The target is the type IV pilus assembly protein PilZ from Pseudodesulfovibrio; the sequence shown may be one domain of it.

Target: MSEVVKVCFDMNQESFQALKRMARGEGVDCSQFVSGIVEGCLRDFMSRDWTANGKDRRKYPRVDVSIPAISCVKFSDREMRSYPVMVDDVSEGGLRISFKDVSPDMGERLANSSFFEVFFTIPELSQTVSFYCKRLRHKVDRDLTLVGVFEGNNAETRSMMDIMLQHYIA

Starting binder, a 79-residue minibinder and the first template: MRYYSKLDQEKVLKHPKKVAEVLVDYLIENSPDADEEILDEEFSRVADNDQLLTSFVAYLVDRYGPDISEELFEKLDKI

Predicted complex (target, then binder):
């Protein structure tokens, strides 16, 4: 059995109504929305290079980008597809991608996939990076957007993340 | 190590469509997991965009890495 812990806390009504609106805008329920925020904060905290004073010395801020990329999604053991996407946002812990011109049926399949891979080449460096991501949340507006966190805490993934962030930070 | 690390990225960047064409043809003939109809569809979505083509090449080499031999790299060297 997977290990699950439930966390309960109090909120005032005004804050709860705001939370509901935000979660609805992201296409998730309140629990998914809060879990995504908390997991993102925890990954950011664990990746920081703390000083002796306890001050946050985050090496790389979150960055809005527009990187054409290929995403590979595994729908089943026998079905894997690649799609053109745009990487809209990158950080030390994850990224956001958007799919253009996705039918409603395909959008539902993509939104229900737990994992996706993203490949893109940095022409100025003659270098390709890739990331395996667990989907945290999705949003359907005109386009489908997936937000994911990087899976795998190995040296190769960290190296690719550093290459990506150093290049795209202005 | 990712399989796409073996690619000559400068050549891919100079000739991304030709590299992709050679790679797709190679995979259709040499990989039991490759489906011609699916690969043709995926290629068609990116065929007119060099930046997407370079990423698509990397994806294919990574996905089908166990089925790729020196024969492919010899063909790519001729481009």

Every structure and every effect described here is computed by a structural model; the predictions are likely to be informative, but none has been checked by experiment.

### Step 1: Arg45→Phe + Phe56→Glu

Both mutations fall on binder helices. On helix 3, Arg45 hydrogen-bonds to the backbone of target Ser82 and rests against target Tyr83 and Pro84. On helix 4, Phe56 lies against target Ile70. The double mutation puts an aromatic ring at 45 and a negative charge at 56. Would you keep the Arg45→Phe + Phe56→Glu variant or drop it?

Result: Drop it; predicted binding suffers badly, and the template stays as it is. The model no longer settles on a reliable pose, so the new contacts can't be read. A charged Glu is probably a poor partner for greasy Ile70, but the two mutations come together and the blame can't be divided.

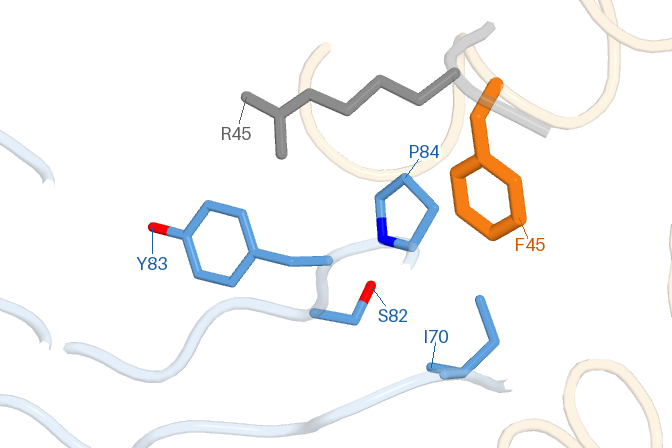
Arg45→Phe laid onto the earlier design's pose, near target Ile70, Ser82, Tyr83 and Pro84; the old side chain is gray, the new one orange and the target's residues blue. In every panel, a dashed line is a polar contact in that particular model; the discussion ignores those that don't recur across predictions.

### Step 2: Ser5→Asp

Ser5 sits in the loop near the start of the binder and has no steady contact with the target. The mutation adds a negative charge. Would you expect Ser5→Asp to help this binder engage the target?

Result: Yes, it should help, and by a large margin in the prediction. Asp5 joins the template. The contacts don't explain why: the only one seen is an approach to target Glu156, which is also negative and should, if anything, repel it.

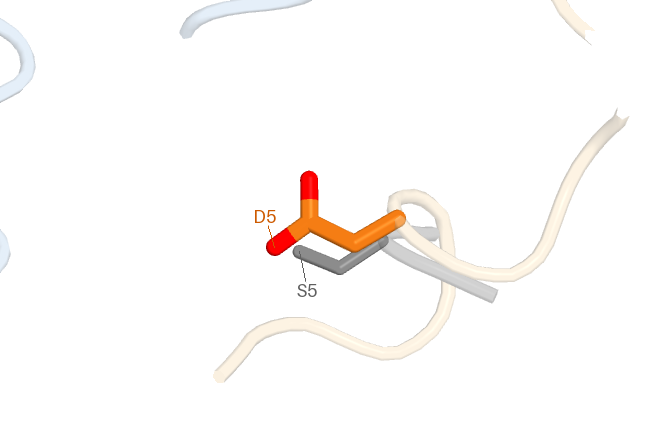
Ser5→Asp in the binder's first loop, with no target residue close enough to be drawn.

### Step 3: Glu10→Lys

Glu10, on helix 1, only grazes target Ser126. Lys reverses its charge. Would swapping the template for the Glu10→Lys variant improve our hit against the target?

Result: No, it's a lateral change; predicted binding stays about the same, and the template keeps Glu10. Lys10 also just grazes Ser126. Elsewhere, binder Thr54 now meets target Thr121, and binder Arg63 hydrogen-bonds to the backbone of target Met80. With so little contact at position 10, its charge probably matters little in this template.

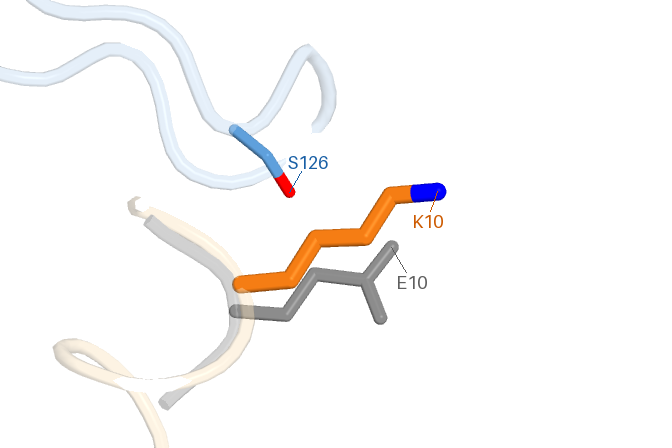
Glu10→Lys beside target Ser126.

### Step 4: Ser55→Asn

Ser55 is on helix 4, where it touches target Ile70 and hydrogen-bonds to the backbone of target Thr121. Asn is also polar and uncharged, but larger. Does Ser55→Asn impair binding of this binder to the target?

Result: Yes, binding is impaired, severely so in the prediction, and Ser55 stays in the template. The model finds no pose it trusts. Since polarity is kept, the extra bulk is the likelier problem.

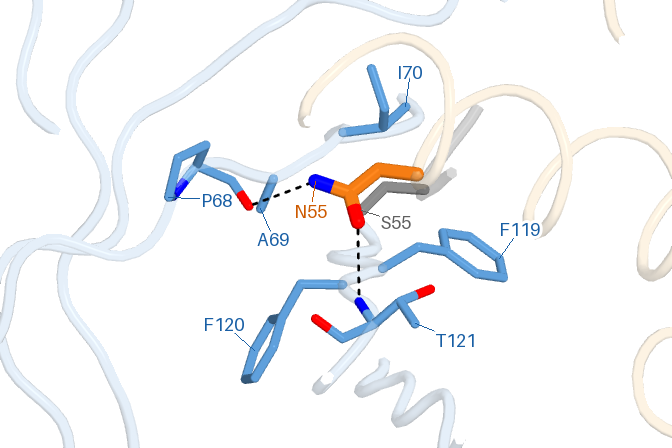
Ser55→Asn near target Pro68, Ala69, Ile70, Phe119, Phe120 and Thr121.

### Step 5: Arg2→Tyr

Arg2, in the first loop, forms a salt bridge with target Glu117, hydrogen-bonds to target Ser130 and lies against target Glu156, which its backbone also hydrogen-bonds. Tyr brings an aromatic ring but no positive charge. Sort Arg2→Tyr into one of three bins: stronger binder, weaker binder, or no change.

Result: Weaker binder, by a large predicted margin; the template keeps Arg2. The pose becomes unreliable. Tyr can't replace the salt bridge, and losing a positive charge beside two acidic target residues is the likely cost.

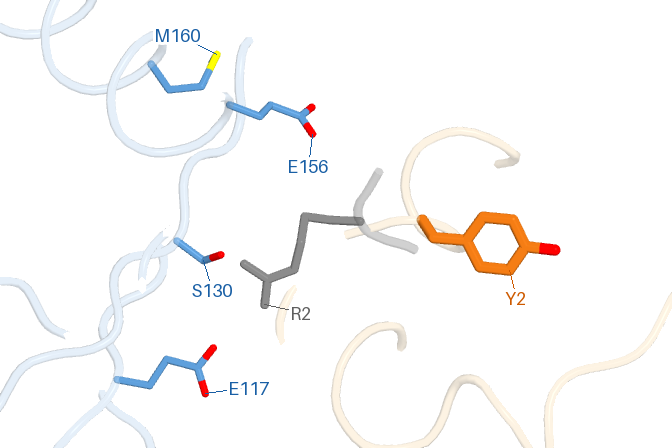
Arg2→Tyr near target Glu117, Ser130, Glu156 and Met160.

### Step 6: Tyr4→Ile + Glu10→Lys

Tyr4, in the first loop, covers target Phe119, Thr128 and Ser130, and hydrogen-bonds to both the backbone and the side chain of Ser130. Glu10 still only grazes target Ser126. Would you keep the Tyr4→Ile + Glu10→Lys variant or drop it?

Result: Drop it; predicted binding suffers greatly, and the template is unchanged. Neither new residue holds a steady contact, and Arg2 loses its salt bridge with Glu117 and its hydrogen bond to Ser130. Glu10→Lys alone is neutral in this same template, so Tyr4→Ile is probably the main cause: Ile has neither an aromatic ring nor a hydroxyl.

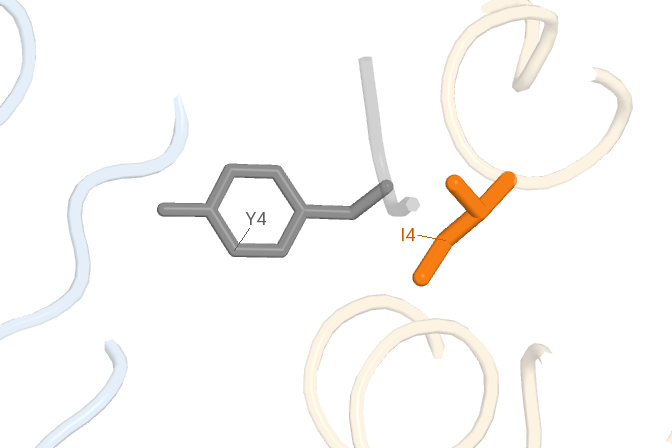
Tyr4→Ile, with the old binder laid onto the new pose and no target residue close enough to be drawn.

### Step 7: Arg45→Gln

Arg45 returns, this time alone. It still hydrogen-bonds to the backbone of target Ser82 and touches target Tyr83 and Pro84. Gln is shorter and uncharged, though still polar. Would you expect Arg45→Gln to help this binder engage the target?

Result: Yes, it should help; predicted binding improves, and Gln45 joins the template. Yet Gln45 keeps only the contact with Pro84, so its own contacts don't explain the gain. Elsewhere, Arg63 gains a hydrogen bond to the backbone of Met80, and Asp5 is no longer close to Glu156. Either shift may contribute.

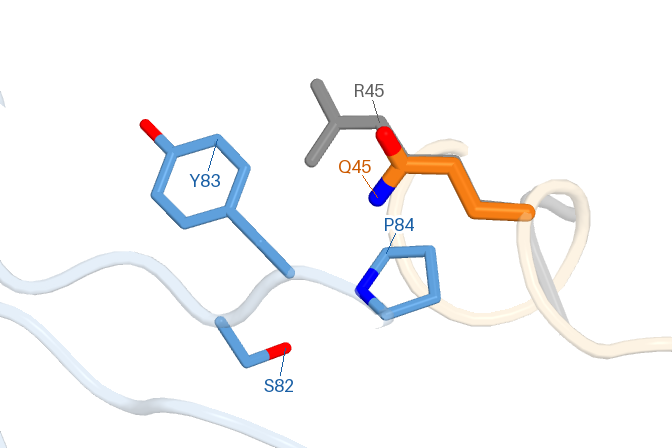
Arg45→Gln near target Ser82, Tyr83 and Pro84.

### Step 8: Leu52→Lys

Leu52, on helix 4, nestles against target Pro68, Ala69 and Pro84, all nonpolar. Lys is long and positively charged. Would swapping the template for the Leu52→Lys variant improve our hit against the target?

Result: No, a setback, and a large one in the prediction. Leu52 stays in the template. The model loses its confident pose, probably because a charged side chain is a poor match for this greasy patch.

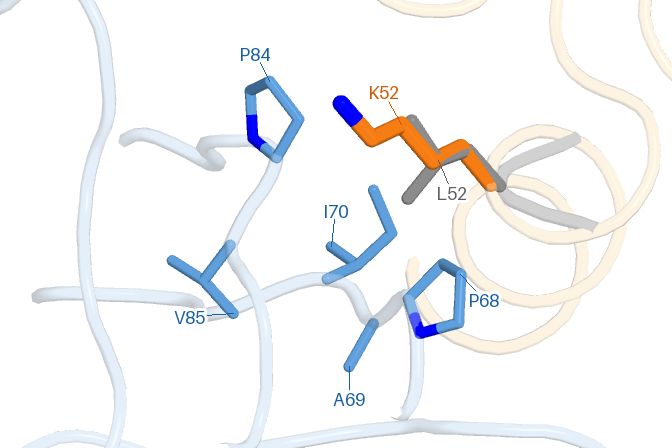
Leu52→Lys laid onto the earlier design's pose, near target Pro68, Ala69, Ile70, Pro84 and Val85.

### Step 9: Arg63→Tyr

Arg63, near the end of helix 4, lies against target Met80 and hydrogen-bonds to its backbone. Tyr is aromatic and uncharged. Does Arg63→Tyr impair binding of this binder to the target?

Result: Yes, predicted binding is impaired, and the template keeps Arg63. Tyr63 still touches Met80 but loses the hydrogen bond, which likely accounts for at least part of the drop.

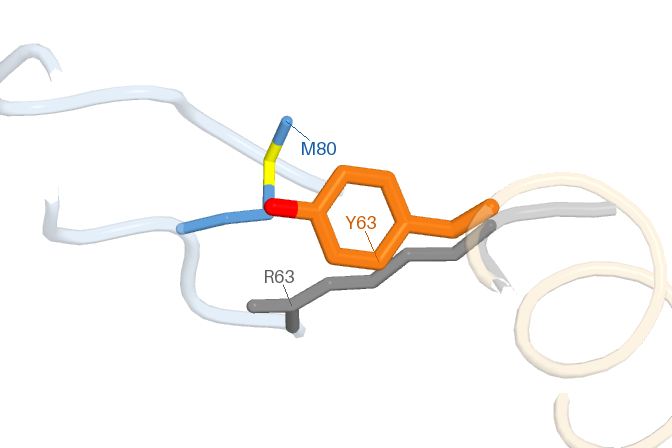
Arg63→Tyr beside target Met80.

### Step 10: Gln9→Pro + Phe56→Tyr

Gln9, at the start of helix 1, touches target Ser126 and hydrogen-bonds to target Thr128. Phe56, on helix 4, rests on target Ile70. Pro gives up the polar side chain at 9, while Tyr adds a hydroxyl to the ring at 56. Sort Gln9→Pro + Phe56→Tyr into one of three bins: stronger binder, weaker binder, or no change.

Result: Stronger binder, according to the prediction, and both mutations join the template. Pro9 now meets target Thr121, Ser126 and Gln127, while Tyr56 keeps its place on Ile70. Asp8 and Glu10 gain hydrogen bonds to Ser126, and Thr54 reaches Thr121. In exchange, Leu13, Ser55 and Ala58 each lose a contact. The wider contact around Ser126 may explain the gain, but the mutations aren't tested apart, so neither earns the credit alone.

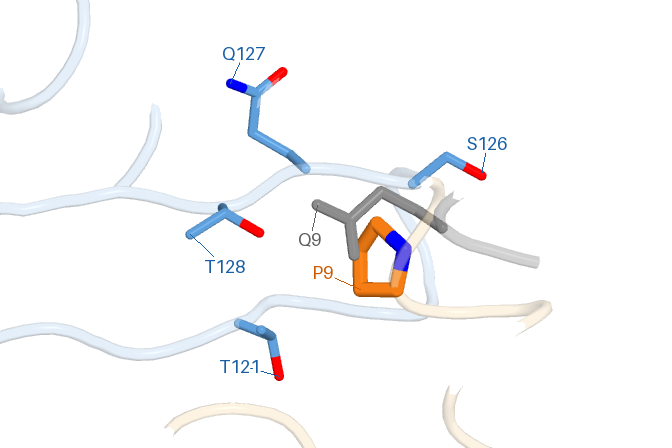
Gln9→Pro near target Thr121, Ser126, Gln127 and Thr128.

### Step 11: Glu42→Asp

Glu42, on helix 3, lies against target Ser82 and hydrogen-bonds to both its backbone and its side chain. Asp has the same charge on a shorter side chain. Would you keep the Glu42→Asp variant or drop it?

Result: Drop it; predicted binding suffers, and Glu42 stays. Asp42 keeps the hydrogen bond to the Ser82 backbone and gains a salt bridge with target Arg81, but loses the bond to the Ser82 side chain. The shorter reach probably costs more than the new salt bridge returns.

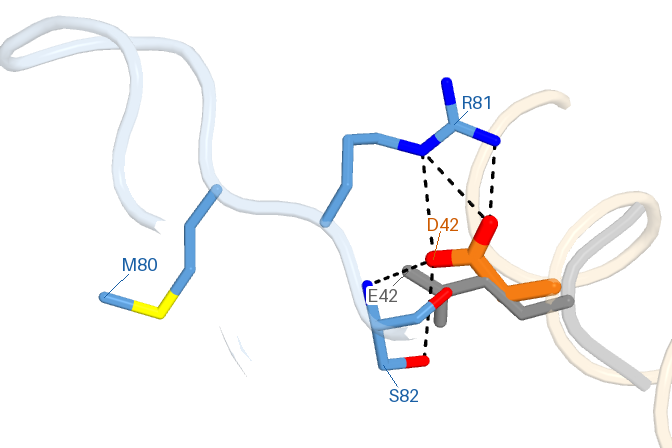
Glu42→Asp near target Met80, Arg81 and Ser82.

### Step 12: Asp5→Asn

Asp5, in the first loop, now lightly brushes target Gln127 and Thr128. Asn is almost the same size but carries no charge. Would you expect Asp5→Asn to help this binder engage the target?

Result: No, it should hinder engagement; predicted binding is worse, and the template keeps Asp5. Asn5 has no steady contact, Asp8 loses its hydrogen bond to Ser126, and Pro9 lets go of Thr121 and Gln127. Size barely changes, so the negative charge itself seems to matter, though the contacts don't show how.

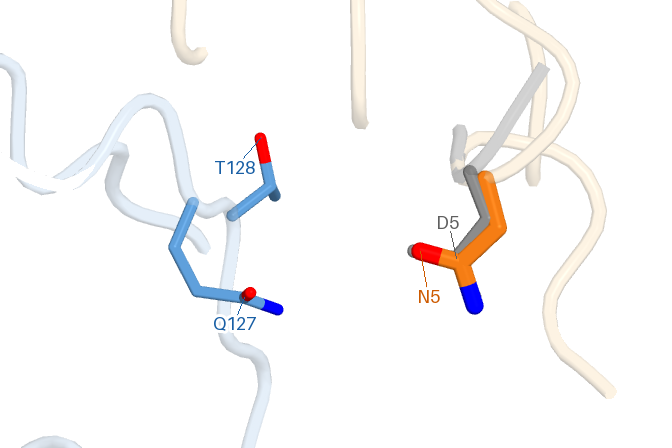
Asp5→Asn near target Gln127 and Thr128.

### Step 13: Thr54→Lys

Thr54, on helix 4, sits against target Thr121. Lys is longer and positively charged. Would swapping the template for the Thr54→Lys variant improve our hit against the target?

Result: No, a setback, with predicted binding much worse. Thr54 remains in the template. Lys54 still touches Thr121, but Asp8 loses its hydrogen bond to Ser126 and Pro9 its contacts with Thr121 and Gln127. The longer, charged side chain probably disturbs this close-fitting region.

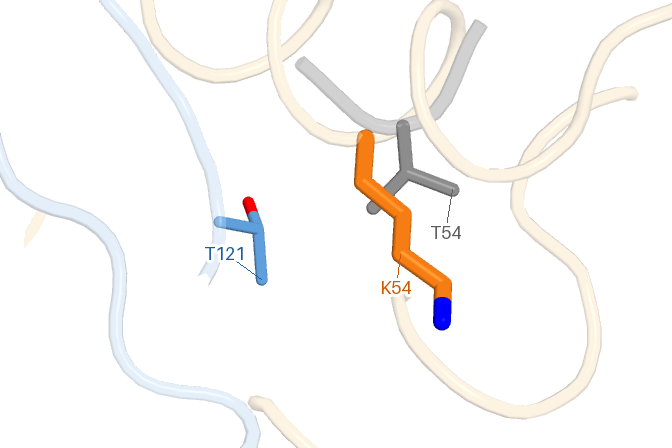
Thr54→Lys beside target Thr121.

### Step 14: Met1→Ile + Glu41→Lys

Met1, at the start of the binder, makes only slight contact with target Glu156. Glu41, on helix 3, forms a salt bridge with target Arg81. The double mutation trades one greasy residue for another and reverses a charge. Does Met1→Ile + Glu41→Lys impair binding of this binder to the target?

Result: Yes, predicted binding is impaired, and the template is unchanged. Ile1 touches Glu156 as slightly as Met1 did, whereas Lys41 loses the salt bridge and places a positive charge near positive Arg81. Glu41→Lys is therefore the likelier culprit, though the pair isn't separated.

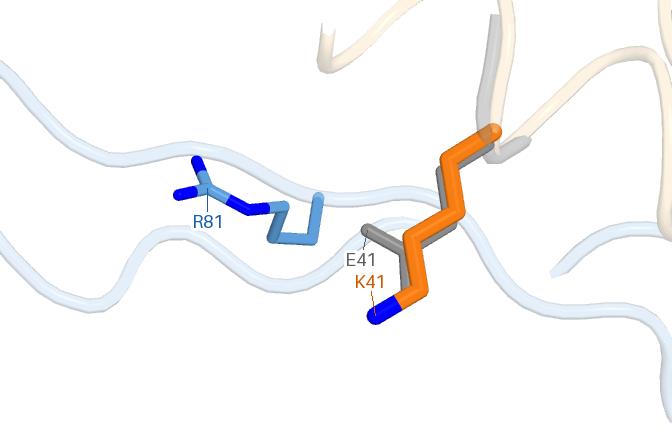
Glu41→Lys beside target Arg81.

### Step 15: Tyr4→Trp

Tyr4 still covers target Phe119, Thr128 and Ser130, with hydrogen bonds to the backbone and side chain of Ser130. Trp is aromatic too, but larger and without the hydroxyl. Sort Tyr4→Trp into one of three bins: stronger binder, weaker binder, or no change.

Result: Weaker binder, by a large predicted margin, so Tyr4 stays. Trp4 still meets Phe119 and Ser130 but loses both hydrogen bonds and the contact with Thr128. Arg2 gains a salt bridge with Glu156, which doesn't make up for it. An aromatic ring alone seems not to be enough here; the hydroxyl probably matters too.

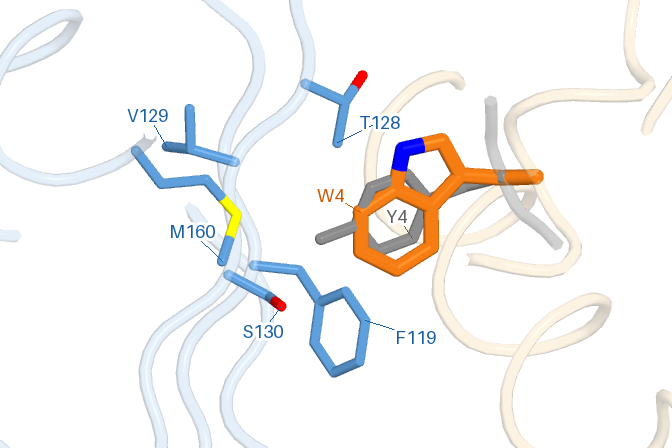
Tyr4→Trp near target Phe119, Thr128, Val129, Ser130 and Met160.

### The final design

The overall best is the template from step 10, which carries Ser5→Asp, Gln9→Pro, Arg45→Gln and Phe56→Tyr. It is predicted to bind far better than the starting binder.

Final design: MRYYDKLDPEKVLKHPKKVAEVLVDYLIENSPDADEEILDEEFSQVADNDQLLTSYVAYLVDRYGPDISEELFEKLDKI

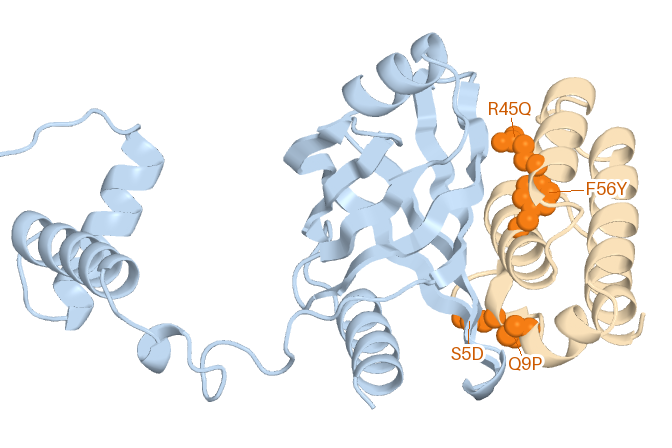
The whole final complex, with the target pale blue, the binder pale orange, and the side chains that differ from the start shown as orange spheres.

### What this target wants from a binder

The predictions favor a binder that matches each part of the PilZ surface in kind. Near acidic Glu117 and Glu156, they favor a positive side chain, the role of Arg2. Beside Phe119 and Ser130, they favor an aromatic ring with a hydroxyl: Tyr4 outperforms Trp, and very probably Ile.

Helix 4 needs a greasy residue at 52, against Pro68, Ala69 and Pro84, and small polar residues at 54 and 55, near Thr121. An aromatic residue at 56 suits Ile70, with Phe and Tyr both workable, while Arg63 is worth keeping for its hold on Met80. On helix 3, Glu42 suits Ser82 better than the shorter Asp does, and Glu41 probably helps by pairing with Arg81. Gln is favored over Arg at 45, and Asp over Ser or Asn at 5, but the contacts explain neither preference. Pro9 is favored only in company with Tyr56. Position 10 tolerates a charge reversal in an earlier template, but that is untested since Glu10 began bonding to Ser126.

What to avoid, on these predictions, is charge against the greasy patch, extra bulk near Thr121, and a positive charge facing Arg81.